Researcher: The target is a PepSY domain-containing protein: MGAMKTSIKVLSCTFALLLALWPAARADDDWRSLHDDVRAGRLVSLGSVLDWLEQHYVGNVIEVELDRDDGKVYYEIEMVGPQGQVVEFEFDAATGELVGIEGVNINGMKR

The starting minibinder is: EEFLEAIRDVVDRFIKFLKEDEEADAAIRNLVEQARDGEITVAQAVREVEPVLEEAFEKFQEENPEYDDEQQTEPIQFLLIQVFKLIRRRR

The predicted pose of the binder on its target:
């Protein structure tokens, strides 16, 4: 919910109510603090993530998406390897950490 | 959760600002062409576009104080993803 469930629109507390009151209620005095609470974090440079991938894996990046799940932001990157394998890498966009790899013959792409 | 909606609004307004910044637009187009031609890698192009976007975003924030959040980098990274997609698209 997060606001409870999405279809449910009320005092999910936290989120729907905060959006309704957010900029109007505290814009002048404390908006930066409220803003930081709701939207914490900076994103790591996409270029750095791509460079890391090119340093550690052989292949071509064919897709990049920015995705949000459970309040975290991720870079989801697909790479095609020299044997035609498609491997998906998931990086935590706030930290730059590789948190998931999915595909077949991933070792065949490692440098 | 309105995180993606908030980013989209900022990004839409920043894109309109960028279309009027001929110097930034030309620099980005030149880097995209270099990457498409194989003169530089996609990662290199993304890295070189990033400071162009950062400088333009700073000017955008000066003219639009409601978006003056110096810690916010999501609009820039989202646009870098769009640059990557431009490099990948066939002409």
């Amino acid at each position: 919910m997060g606001a409870m469930k999405t279809s449910i629109k009320v005092l999910s507390c936290t989120f729907a109510l905060l959006l309704a009151l957010w900029p109007a209620a505290r814009a002048d005095d404390d908006w930066r603090s409220l803003h930081d609470d709701v939207r914490a974090g900076r994103l790591v440079s996409l270029g750095s993530v791509l460079d890391w991938l090119e340093q550690h894996y052989v292949g071509n990046v064919i897709e990049v998406e920015l995705d949000r799940d459970d309040g975290k932001v991720y870079y989801e990157i697909e790479m095609v390897g020299p044997q035609g394998q498609v491997v998906e890498f998931e990086f935590d966009a706030a930290t730059g950490e590789l948190v998931g790899i999915e595909g077949v013959n991933i070792n065949g792409m490692k440098r | 959760e309105e995180f993606l909606e908030a980013i989209r609004d900022v990004v839409d307004r920043f894109i309109k600002f960028l279309k009027e910044d001929e110097e930034a637009d030309a620099a980005i187009r030149n880097l995209v062409e270099q990457a498409r031609d194989g003169e530089i890698t996609v990662a290199q192009a993304v890295r070189e576009v990033e400071p162009v976007l950062e400088e333009a975003f700073e000017k955008f924030q000066e003219e639009n104080p409601e978006y003056d959040d110096e810690q916010q980098t999501e609009p820039i990274q989202f646009l870098l993803i769009q640059v990557f997609k431009l490099i990948r698209r066939r002409r």

Modeller: All structures and outcomes here are computed predictions, plausible but unverified by measurement.

Researcher: Is changing the binder's glutamate 2 to tyrosine and leucine 80 to phenylalanine favourable or unfavourable for binding?

Modeller: Unfavourable, by prediction. Binder Glu2 has no lasting contact, and Leu80 only grazes target Leu46. The variant cannot be placed reliably, so contacts don't reveal which change hurts.

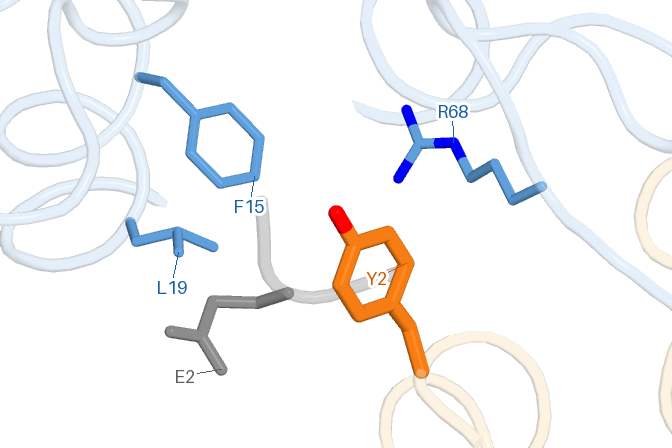
Glutamate 2 to tyrosine, overlaid on the earlier pose, with the old side chain gray, the new orange, and target Phe15, Leu19 and Arg68 blue. Only one of the repeated predictions is pictured each time, with dashes for its possible hydrogen bonds; the discussion ignores those that don't recur across predictions.

Researcher: Could glutamine 77 to leucine give a tighter hold?

Modeller: No, a looser hold is predicted, with no dependable pose. On binder helix 4, Gln77 lies against target Leu43 and Ser45 and hydrogen-bonds to the Leu46 backbone. Leucine's side chain cannot make that bond, which probably explains the loss.

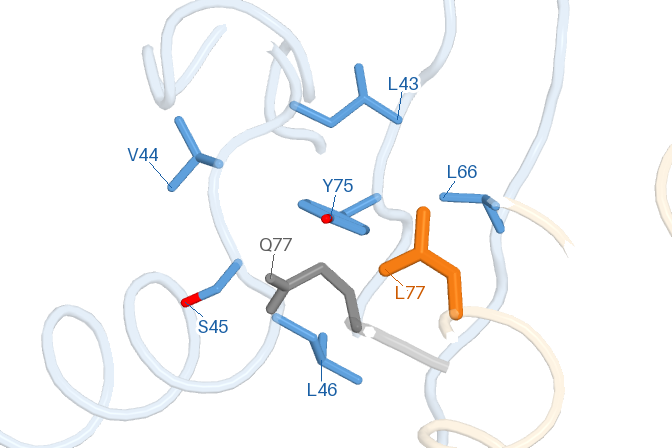
Glutamine 77 to leucine, beside target Leu43, Ser45 and Leu46.

Researcher: Might glutamate 50 to tyrosine, glutamine 72 to leucine and glutamine 77 to glutamate weaken binding?

Modeller: Yes, poorer binding is expected, and placement is uncertain. Originally, binder Glu50 hydrogen-bonds to target Ser45, and binder Gln72 brushes target Arg42. Glutamate at 77 lacks glutamine's hydrogen-bond donor, one possible cause.

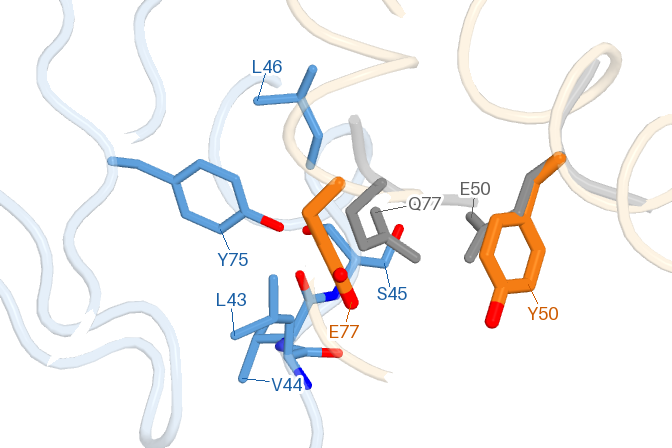
Glutamine 77 to glutamate and glutamate 50 to tyrosine, overlaid on the earlier pose near target Ser45 and Leu46.

Researcher: Does changing glutamate 2 to asparagine, arginine 47 to lysine and glutamate 48 to arginine improve binding?

Modeller: Yes, by prediction, and this becomes the working design. The pose shifts, with Lys47 on binder helix 3 retaining the salt bridge to target Asp51. Binder positions 2 and 48 have no stable contact before or after, so the gain is unexplained.

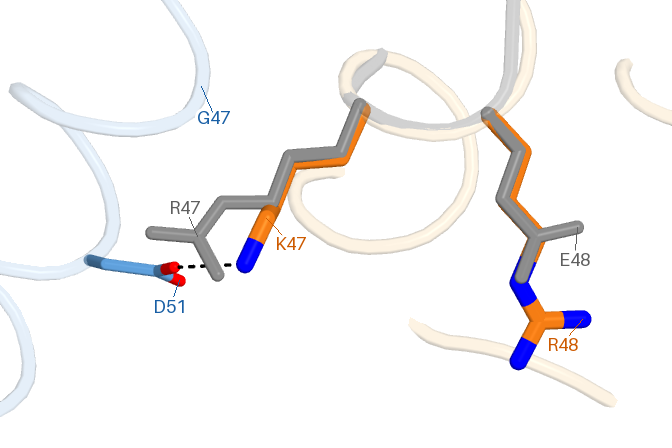
Arginine 47 to lysine and glutamate 48 to arginine in the new pose, with target Gly47 and Asp51.

Researcher: Are arginine 36 to tyrosine, glutamine 77 to leucine and glutamine 82 to arginine favourable or unfavourable?

Modeller: Strongly unfavourable in the model, which finds no reliable placement. Beforehand, binder Arg36 has no regular partner and Gln82 touches target Leu18. Losing binder Gln77's hydrogen bonds to target Leu46 and now Tyr75 plausibly contributes.

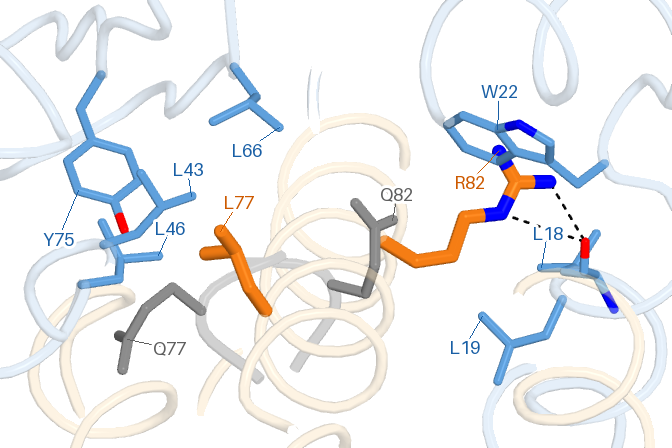
Glutamine 77 to leucine and glutamine 82 to arginine, with target Leu18, Leu46 and Tyr75.

Researcher: Could glutamate 74 to isoleucine, isoleucine 81 to valine and arginine 88 to methionine tighten the hold?

Modeller: Yes, a much tighter hold is predicted, and all are kept. Along binder helix 4, Ile74 reaches target Val38 as well as Leu43, Val81 retains only target Val64, and Met88 skims target Val61 and Ile62. Isoleucine may suit its nonpolar neighbours better than glutamate, but no change is isolated, and packing also appears elsewhere, on target Trp31 and Leu34.

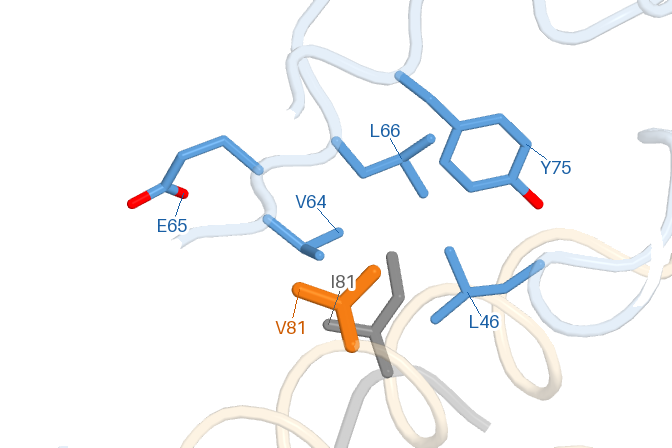
Isoleucine 81 to valine, beside target Val64, Glu65 and Leu66.

Researcher: Might valine 10 to isoleucine, arginine 29 to isoleucine and glutamate 50 to leucine weaken binding?

Modeller: Yes, far poorer binding is expected, without a trustworthy pose. Binder Val10 rests on target Trp31, and binder Arg29 grazes target Ser12 and Thr14. Leucine cannot reproduce binder Glu50's bond to target Ser45, which may matter.

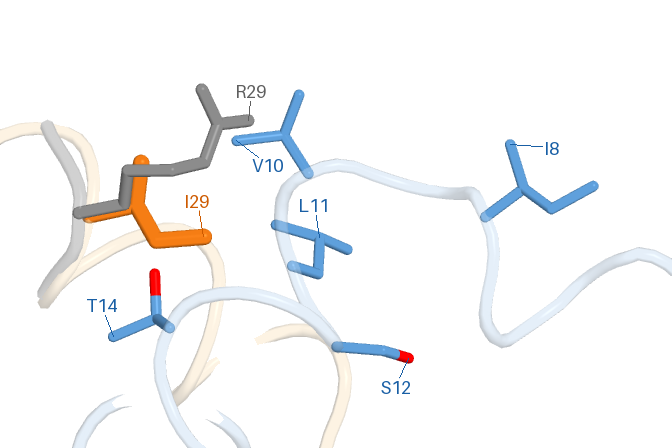
Arginine 29 to isoleucine, near target Ser12 and Thr14.

Researcher: Do aspartate 25 to glutamate, glutamate 66 to aspartate and glutamine 77 to methionine improve binding?

Modeller: No, predicted binding is much worse and the pose unresolved. Binder Asp25 meets target Phe15, and binder Glu66 brushes target Trp31 and Arg32. Those changes preserve charge, so suspicion falls on methionine, which lacks glutamine's hydrogen-bonding amide.

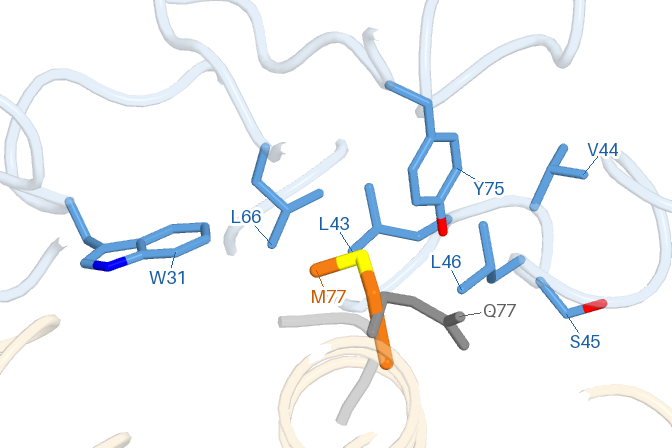
Glutamine 77 to methionine, with target Leu43, Leu46 and Tyr75.

Researcher: State whether glutamate 5 to leucine, isoleucine 7 to threonine and glutamate 22 to tyrosine are favourable or unfavourable.

Modeller: Unfavourable, as modelled, with a different pose. On binder helix 1, position 7 trades target Leu34 for His35, while binder Leu5 and Tyr22 make no lasting contact. The rearrangement obscures the cause.

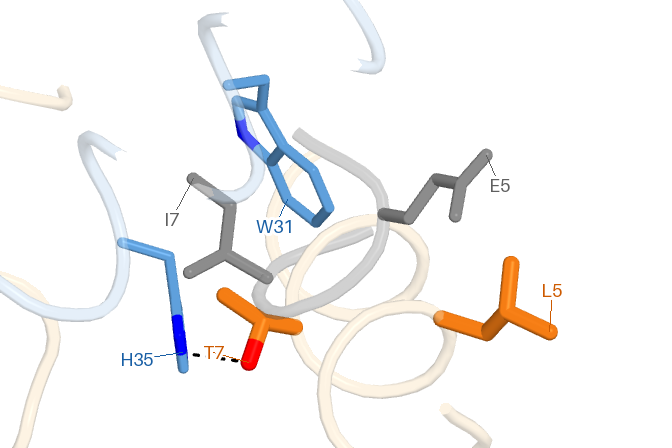
Isoleucine 7 to threonine and glutamate 5 to leucine in the new pose, with target Trp31 and His35.

Researcher: Could lysine 19 to tyrosine, phenylalanine 84 to methionine and leucine 86 to tyrosine tighten the hold?

Modeller: No, a far looser hold is predicted. The binder shifts and all these positions disengage. Binder Phe84 normally covers the target strand from Val61 to Val64, so losing its broad ring is a likely contributor.

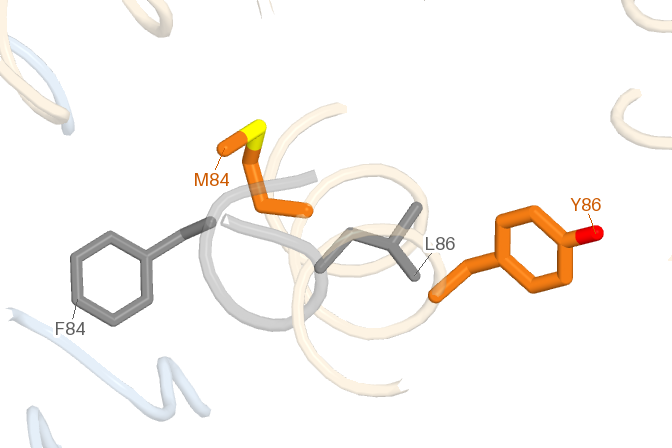
Phenylalanine 84 to methionine and leucine 86 to tyrosine in the new pose, with no target residue near enough to draw.

Researcher: Might the alanine 43 to threonine variant bind more poorly?

Modeller: No; it is expected to bind better and becomes the working design. On binder helix 3, Thr43 keeps alanine's packing against target Leu50 and adds packing and a hydrogen bond with Glu54. The new hydroxyl probably accounts for the gain.

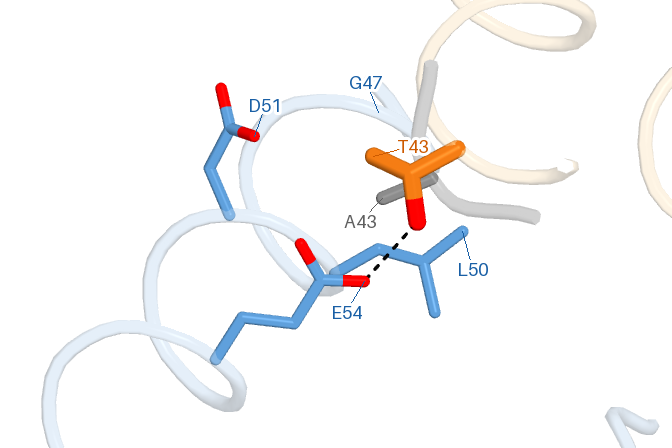
Alanine 43 to threonine, beside target Leu50 and Glu54.

Researcher: Does aspartate 12 to glutamate improve binding?

Modeller: No, it is predicted to be roughly neutral and isn't kept. The longer acid on binder helix 1 leans on target Leu19 instead of Trp22, apparently an even trade.

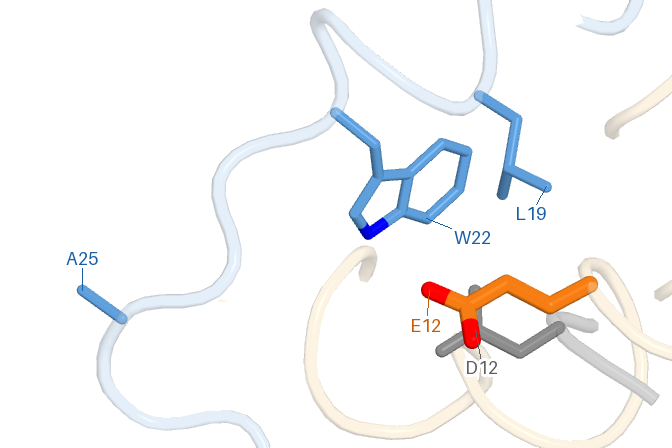
Aspartate 12 to glutamate, near target Leu19 and Trp22.

Researcher: Are threonine 73 to leucine and methionine 88 to histidine favourable or unfavourable?

Modeller: Unfavourable, by prediction. Binder Thr73 hydrogen-bonds to the target backbone at Gly41 and Leu43, whereas leucine merely rests against target Arg42. Binder position 88 stays peripheral, so the lost bonding seems the likelier cause.

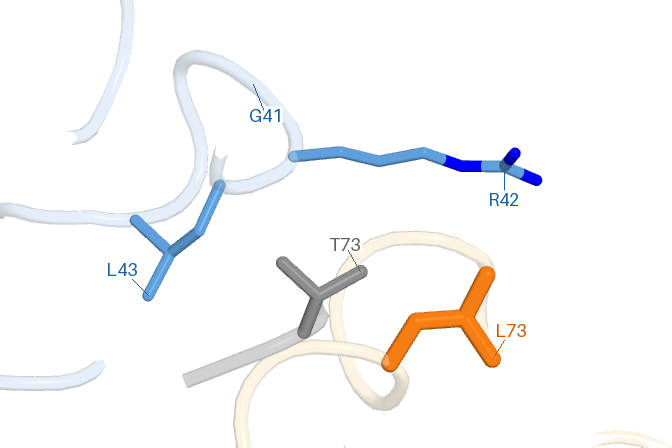
Threonine 73 to leucine, with target Gly41, Arg42 and Leu43.

Researcher: Could aspartate 12 to leucine with glutamine 77 to leucine tighten the hold?

Modeller: No, the modelled hold is much looser. Binder position 12 moves from target Trp22 to Leu19. Binder Leu77 touches target Leu43 and Tyr75 but loses glutamine's hydrogen bonds, suggesting that packing cannot replace them.

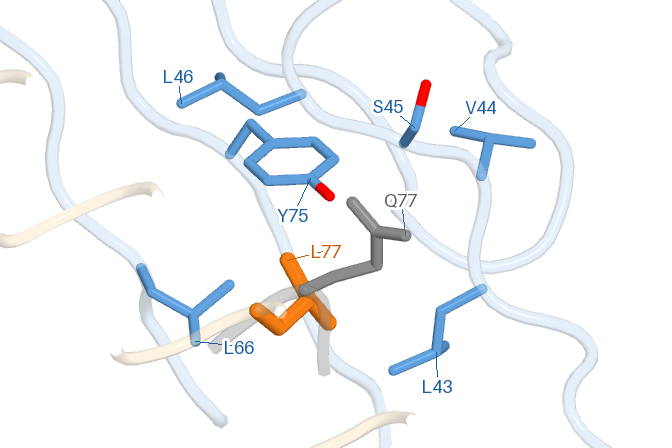
Glutamine 77 to leucine, among target Leu43, Leu46 and Tyr75.

Researcher: Might aspartate 9 to glutamate, aspartate 12 to glutamate and isoleucine 74 to phenylalanine weaken binding?

Modeller: No; similar binding is expected, and the working design stands. In a shifted pose, binder Phe74 keeps target Leu43 and exchanges Val38 and Gly41 for Leu66, so the site seems to tolerate a larger hydrophobic residue. The new glutamates make little or no contact.

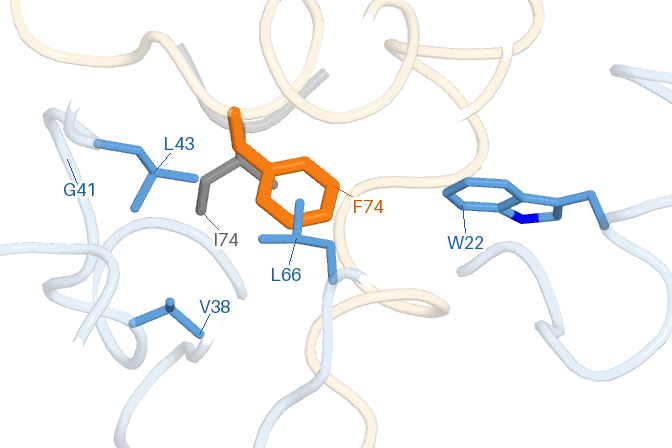
Isoleucine 74 to phenylalanine, with target Val38, Leu43 and Leu66.

Researcher: Do arginine 29 to leucine, lysine 47 to leucine and arginine 90 to asparagine improve binding?

Modeller: No, they are computed to be about neutral and are not adopted. Binder position 29 still meets target Leu11, and position 90 loses only a glancing contact. Binder Leu47 gives up the salt bridge to target Asp51, which may be dispensable or offset by new contacts elsewhere.

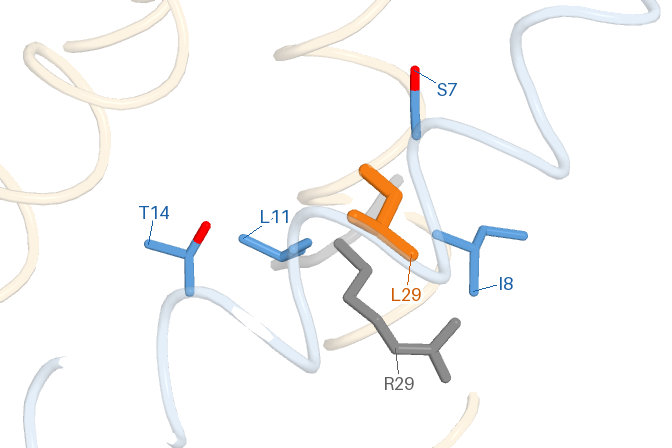
Arginine 29 to leucine, beside target Leu11.

Researcher: State whether glutamate 50 to arginine with phenylalanine 84 to leucine is favourable or unfavourable.

Modeller: Very unfavourable in the prediction, with no credible placement. Arginine reverses the charge of target Ser45's partner, and leucine offers less surface to the target strand around Ile62. Either could be responsible.

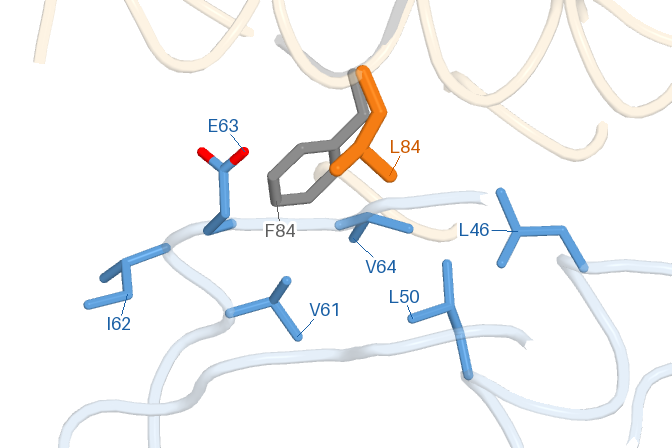
Phenylalanine 84 to leucine, with target Val61, Ile62, Glu63 and Val64.

Researcher: Could isoleucine 7 to glutamate and threonine 73 to serine tighten the hold?

Modeller: Yes, a tighter hold is predicted, and both join the working design. As the pose shifts, binder position 7 swaps packing on target Leu34 for a salt bridge with Arg68. Binder Ser73, still bearing a hydroxyl, keeps the bond to target Leu43's backbone and nestles against Arg42. Their contributions can't be separated.

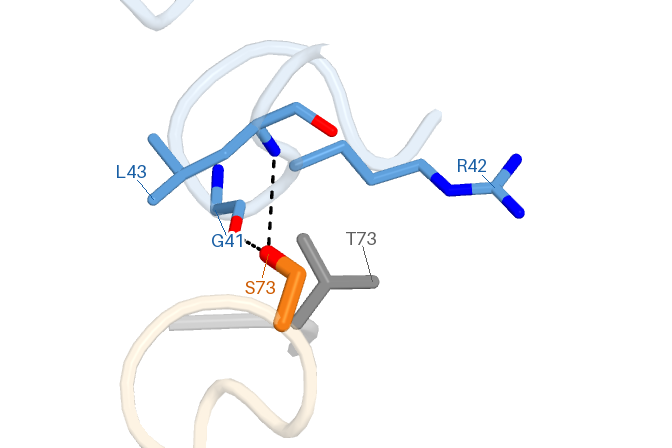
Threonine 73 to serine, beside target Gly41, Arg42 and Leu43.

Researcher: Might leucine 4 to methionine, glutamate 7 to phenylalanine and glutamine 77 to leucine weaken binding?

Modeller: Yes, far poorer binding is expected. The shifted binder puts Met4 against target Trp22 and Leu66, and its Phe7 against target Val38. This packing apparently cannot repay the lost salt bridge to target Arg68 and hydrogen bonds to Leu46 and Tyr75.

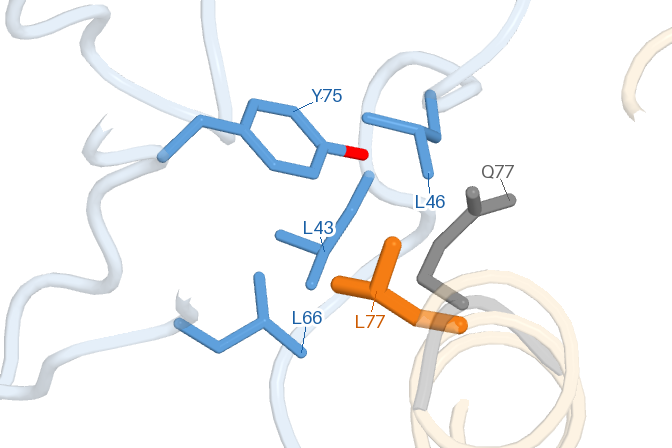
Glutamine 77 to leucine in the new pose, with target Leu46, Leu66 and Tyr75.

Researcher: Which design comes out best?

Modeller: The working design carrying Asn2, Glu7, Thr43, Lys47, Arg48, Ser73, Ile74, Val81 and Met88. It is predicted to bind far better than the start, with a confidently modelled interface: ENFLEAERDVVDRFIKFLKEDEEADAAIRNLVEQARDGEITVTQAVKRVEPVLEEAFEKFQEENPEYDDEQQSIPIQFLLVQVFKLIMRRR

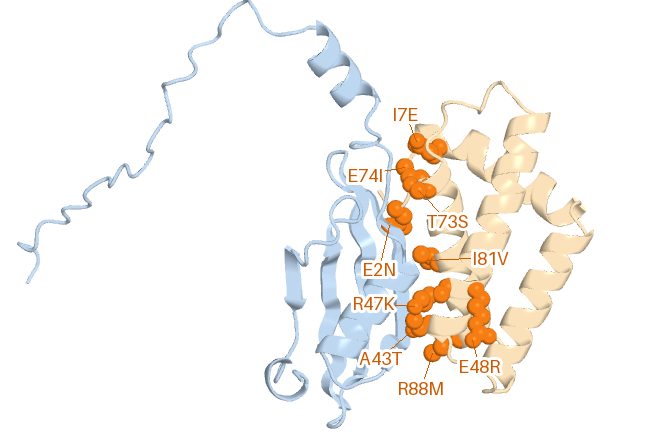
The final complex, with the target pale blue, the binder pale orange and side chains that differ from the start as orange spheres.

Researcher: What does this target want from a binder?

Modeller: The predictions favour hydrogen bonds set among hydrophobic contacts. On binder helix 4, that means glutamine at 77 for target Leu46's backbone and Tyr75, a small hydroxyl residue at 73 and a hydrophobic one at 74 for target Leu43, and phenylalanine at 84 across the target strand. Binder Val81 and Lys85 meet target Val64 and Glu65, respectively.

On helix 3, they favour threonine at 43 for target Glu54 and probably glutamate at 50 for target Ser45. Binder Val46 rests on target Leu46, while binder Lys47 appears replaceable. On helix 1, glutamate at 7 may help by pairing with target Arg68.

They argue most clearly against trading binder Gln77 for a hydrophobic residue. Replacing binder Glu50 or Phe84, or putting leucine at 73, also looks costly, though that evidence comes only from combined changes.